The target is immunity protein 50 of a bacterial polymorphic toxin system.

Target sequence: MDGIIECYWFENEHIGLPRTLFHRIRIPFESFDSGLDYVSQPECTELVVEWINLGLDDPAALDGIEIVMGRTPDVEASIYVGAAHNWYQIEKLTLTRIGTRYEVKCTGKVEFSREGVANDELFAFETMVEYRGAV

Starting nanobody, numbered sequentially like the target: QVQLQESGGGSVQAGGSLRLSCVASGSTSLIRATDWYRQAPGKQRELVAGITLPGLIIYGDFVKGRFTISRDNAKNTVYLQMDSLKPEDTAVYYCAAFVRDSGGNRFVYWGHGTQVTVSS

All structures and effects on binding described here are computed predictions, not measurements.

Round 1 introduces I58E in CDR2 and F107Y in CDR3, and the variant scores below the starting nanobody, which remains the reference (the best design so far). Neither design is placed reliably on the target, so contacts cannot explain the drop or assign it to one mutation.

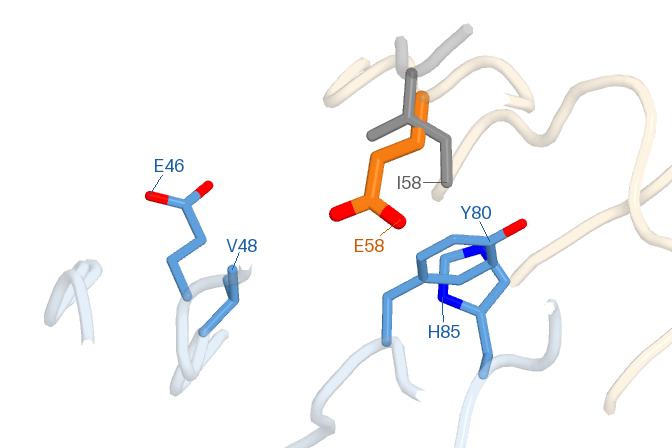
I58E with target Glu46, Val48, Tyr80 and His85, showing the old side chain in gray, the new one in orange and target residues in blue. Each close-up shows one of several predicted models, with close polar atoms joined by dashes; some don't hold up in repeat predictions, and the text doesn't count them.

In round 2, I58H scores far above the starting design and becomes the reference. The nanobody now adopts a well-defined pose, with its His58 resting against target Tyr80. The imidazole ring plausibly suits this aromatic neighbor better than a branched aliphatic chain or a carboxylate.

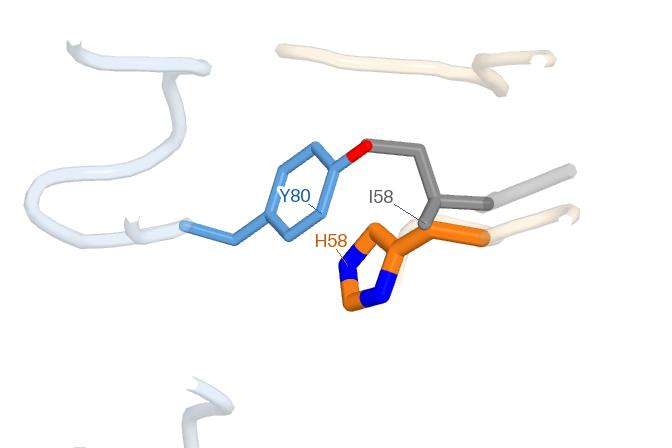
I58H beside target Tyr80.

Round 3 tests R106N in CDR3, which scores far below the reference. Binder Arg106 lies against target Trp87, hydrogen bonds to Gln89 and forms a salt bridge with Glu111. The shorter, neutral asparagine keeps only the Trp87 contact, so the missing polar interactions probably account for the loss in this background.

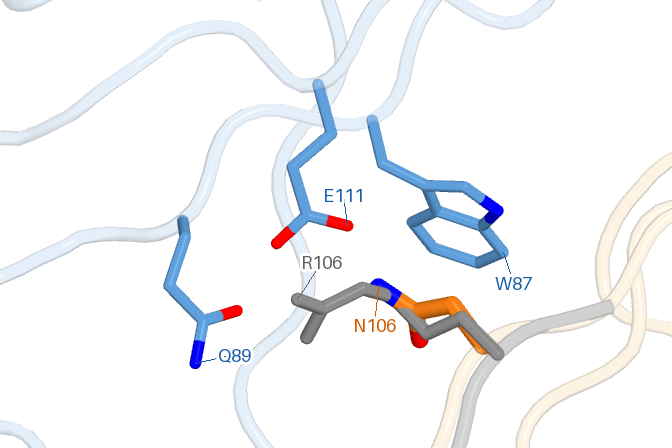
R106N with target Trp87, Gln89 and Glu111.

With F98L, also in CDR3, the design in round 4 scores below the reference. Phenylalanine and leucine both touch target His85 and Trp87, so no lost partner explains the result. The smaller leucine may simply cover these two rings less well.

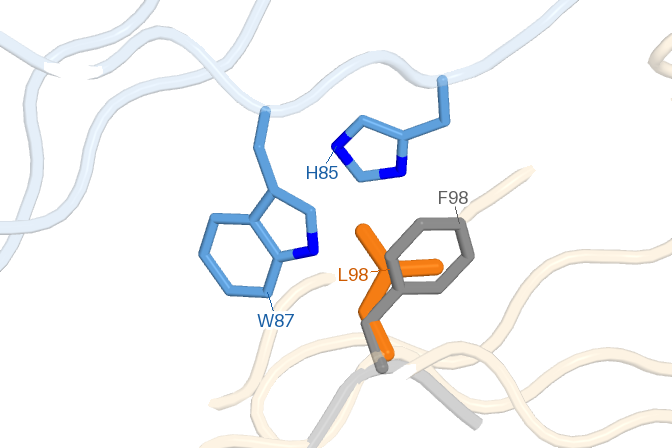
F98L with target His85 and Trp87.

Round 5 combines F98R with R106N; the pair scores above the reference, and both mutations are carried forward. Binder Arg98 retains the packing against target His85 and Trp87 and adds a hydrogen bond to Ser78. Binder Asn106 stays on target Trp87, trading arginine's Gln89 bond and Glu111 salt bridge for a hydrogen bond to Glu111 and a backbone hydrogen bond to Arg114. Elsewhere, binder Asp35 loses its hydrogen bond to target His85. Since R106N alone is harmful, Arg98 appears to drive the recovery, although it is not tested alongside Arg106.

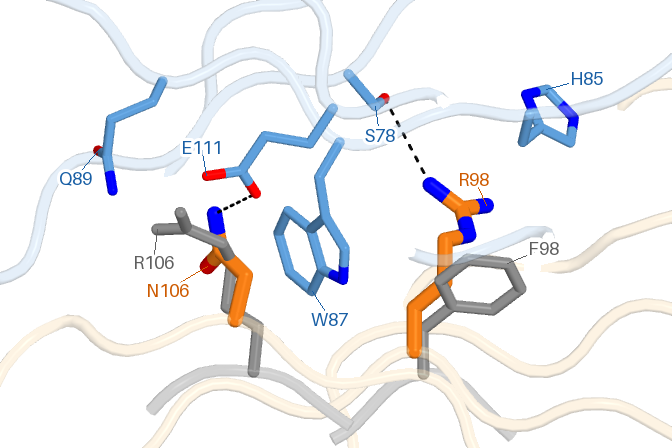
F98R and R106N with target Ser78, His85, Trp87, Gln89 and Glu111.

Reversing the charge with R98E in round 6 gives a design that scores far below the new reference. The pose becomes uncertain, leaving no dependable counterpart to arginine's contacts with target Ser78, His85 and Trp87. A carboxylate may be unwelcome on a target surface that already carries several glutamates.

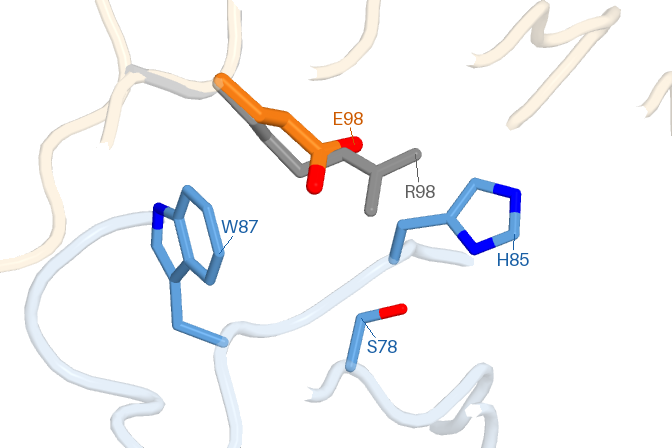
R98E superimposed on the reference pose, with target Ser78, His85 and Trp87.

R98W, in round 7, scores far below the reference. Tryptophan touches target Ala84 and His85 but gives up Ser78 and Trp87. Binder Asp35 gains packing and a hydrogen bond with target Tyr80, while framework Tyr37 loses target Ala84 and His85, and framework Leu47 loses its backbone bond to target Ala83. The bulky indole seems to disturb the neighboring framework contacts.

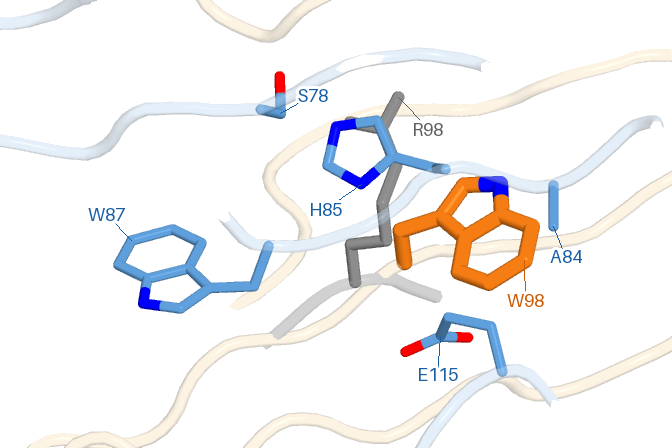
R98W with target Ser78, Ala84, His85, Trp87 and Glu115.

Round 8 pairs P54E in CDR2 with R100K in CDR3, and the result scores far below the reference. Before the change, binder Pro54 sits against target Tyr8, Glu50 and Trp51, while binder Arg100 hydrogen bonds to the backbone of target Pro73 and Val75 and leans on Glu76 and Trp87. The variant cannot be positioned reliably, and either mutation could be responsible.

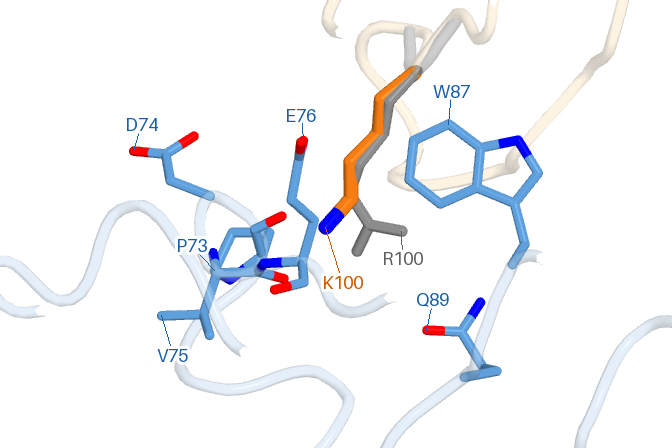
R100K overlaid on the reference pose, with target Pro73, Asp74, Val75, Glu76, Trp87 and Gln89.

In round 9, N106D scores far below the reference. Asparagine contacts target Trp87, Glu111 and Arg114, whereas the aspartate variant has no trustworthy pose. The two side chains are nearly the same shape, so the likely cause is the replacement of a hydrogen bond donor by a negative charge beside Glu111.

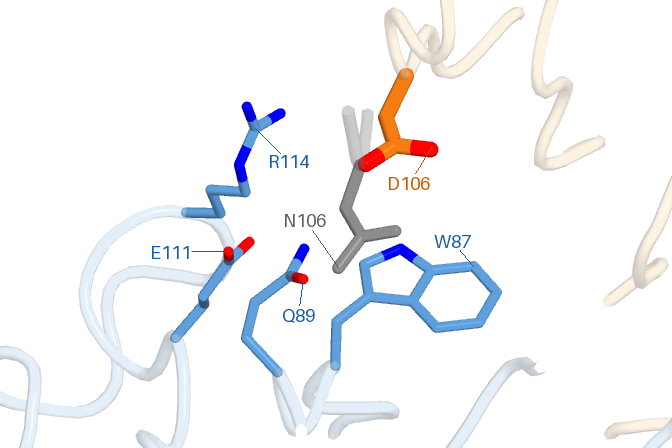
N106D with target Trp87, Gln89, Glu111 and Arg114.

The R100N variant of round 10 scores far below the reference. Its placement on the target is unresolved. Asparagine lacks the positive charge of arginine and is probably too short to reach the backbone of target Pro73 and Val75.

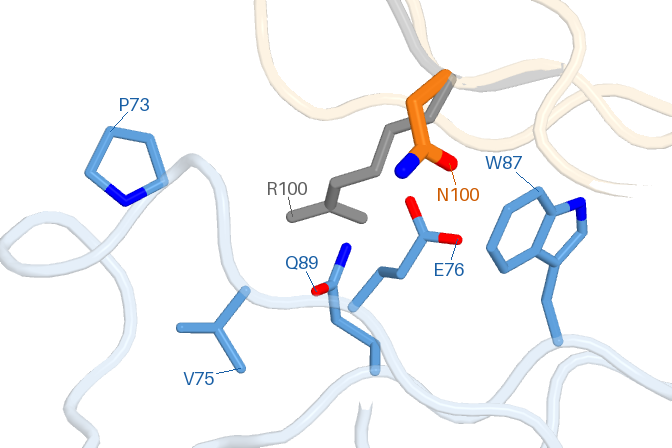
R100N superimposed on the reference pose, with target Pro73, Val75, Glu76, Trp87 and Gln89.

Round 11 makes R100Y and N106G together, and they score far below the reference. No dependable pose emerges. Tyrosine removes the guanidinium group suited to the target backbone at Pro73 and Val75, and glycine removes the side chain that meets target Trp87 and Glu111, but the two effects cannot be separated.

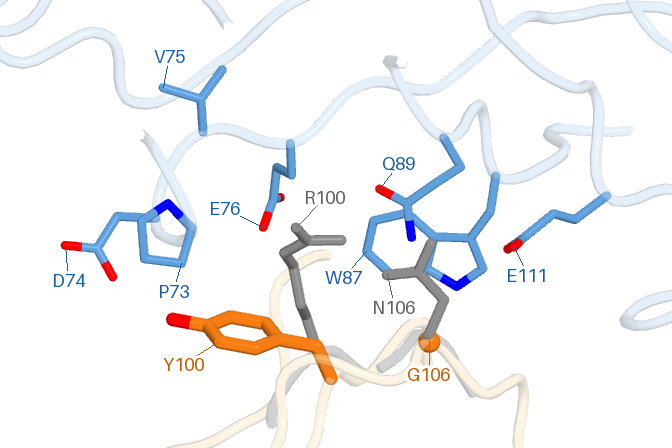
R100Y and N106G overlaid on the reference pose, with target residues including Pro73, Val75, Glu76, Trp87 and Glu111.

S29F in CDR1, the mutation of round 12, scores far above the reference and is retained. Neither serine nor phenylalanine makes a lasting contact with the target. However, the adjacent binder Leu30 now packs against target Phe10, Asn12 and Ill15's helix-borne side chain, while binder Arg32 loses its packing against target Glu76. The benefit is probably indirect, with Phe29 reshaping the loop so that Leu30 reaches a largely hydrophobic patch.

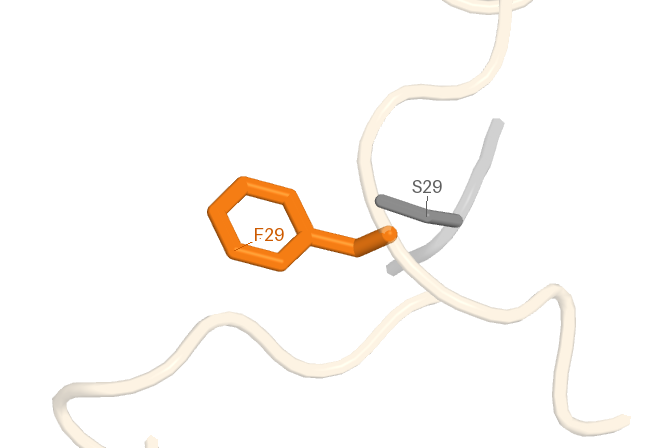
S29F, with no target residue near enough to be drawn.

Round 13 introduces H58W, which scores about level with the reference, so His58 stays. Both side chains rest against target Tyr80. This suggests that a ring serves the position well and that a larger one adds little.

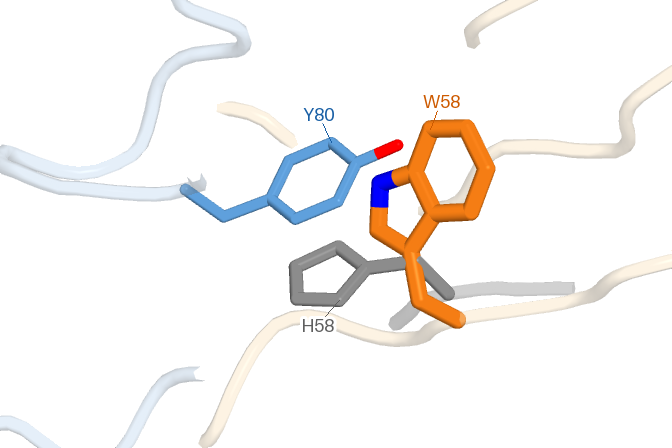
H58W beside target Tyr80.

With R100S, round 14 scores far below the reference. Serine hydrogen bonds to target Glu76 but forfeits arginine's bonds to the backbone of Pro73 and Val75. Binder Leu30 also loses target Asn12, and binder Thr52 loses a hydrogen bond to target Glu50. A short polar side chain apparently cannot replace the longer anchor to this target loop.

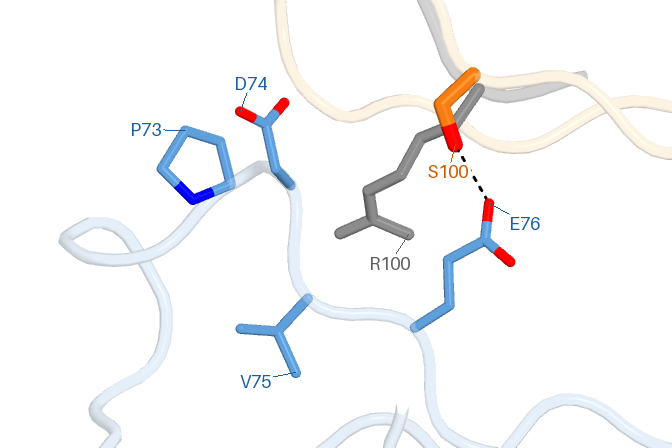
R100S with target Pro73, Asp74, Val75 and Glu76.

In round 15, R98T scores far below the reference. Binder Arg98 by now forms a salt bridge with target Glu76, hydrogen bonds to Tyr80 and His85, and lies against His85 and Trp87; threonine only grazes His85. The pose shifts, bringing binder Ala33 onto target His85 and binder Arg100 onto target Trp87, while binder Leu30 leaves target Phe10 and Asn12 and binder Arg32 leaves target Trp51. Arg98 thus seems to help set the orientation of the whole nanobody.

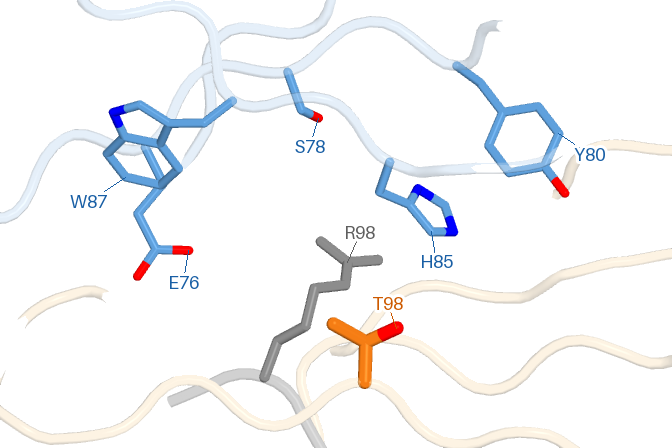
R98T with target Glu76, Ser78, Tyr80, His85 and Trp87.

Round 16 joins L56Q in CDR2 with R98N, a combination that scores far below the reference. Binder Leu56 had packed against target Arg26 and Val48, and binder Arg98 had tied together target Glu76, Tyr80, His85 and Trp87, but the variant's pose is too uncertain to assign contacts. Other replacements of Arg98 suggest that R98N could suffice for the drop, leaving the effect of L56Q unknown.

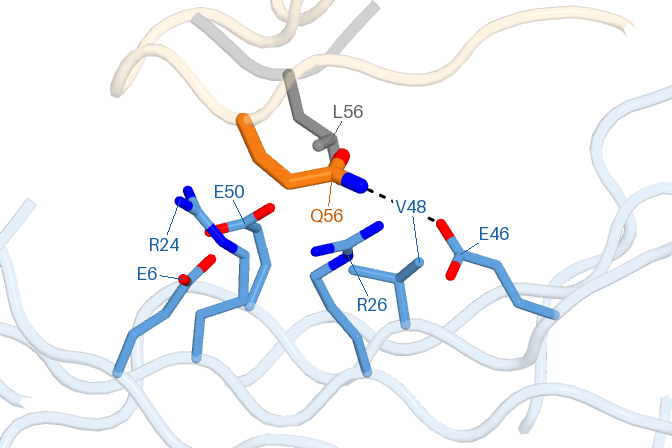
L56Q with target Glu6, Arg24, Arg26, Glu46, Val48 and Glu50.

The best design overall is that of round 12, carrying S29F, I58H, F98R and R106N. It scores far above the starting nanobody, and its interface is predicted with confidence.

Final sequence: QVQLQESGGGSVQAGGSLRLSCVASGSTFLIRATDWYRQAPGKQRELVAGITLPGLIHYGDFVKGRFTISRDNAKNTVYLQMDSLKPEDTAVYYCAARVRDSGGNNFVYWGHGTQVTVSS

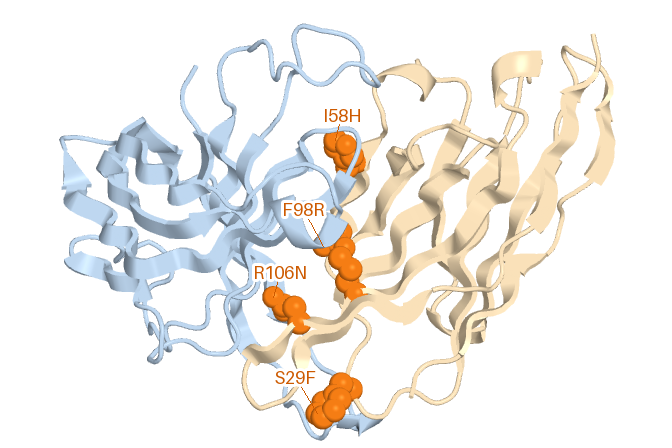
The final complex, with the target in pale blue, the binder in pale orange and side chains that differ from the start as orange spheres.

Against this target, the predictions favor a CDR3 with long, positively charged side chains. Binder Arg98 combines packing against target His85 and Trp87 with a salt bridge to Glu76, and binder Arg100 reaches the target backbone at Pro73 and Val75. Binder position 106 is best served by a hydrogen bond donor near target Trp87 and Glu111, with asparagine favored only in the company of Arg98. Outside CDR3, the predictions favor a ring at binder position 58, either histidine or tryptophan, against target Tyr80, and phenylalanine at position 29, which appears to bring binder Leu30 onto target Phe10 and Ile15.

Binder Arg32, Leu53 and Pro54 around target Trp51, and framework Tyr37 and Leu47 around target Ala83 to His85, extend the modelled interface, although none is tested alone. The changes to avoid are a negative charge at binder position 98 or 106, a short side chain at 98 or 100, and tryptophan at 98.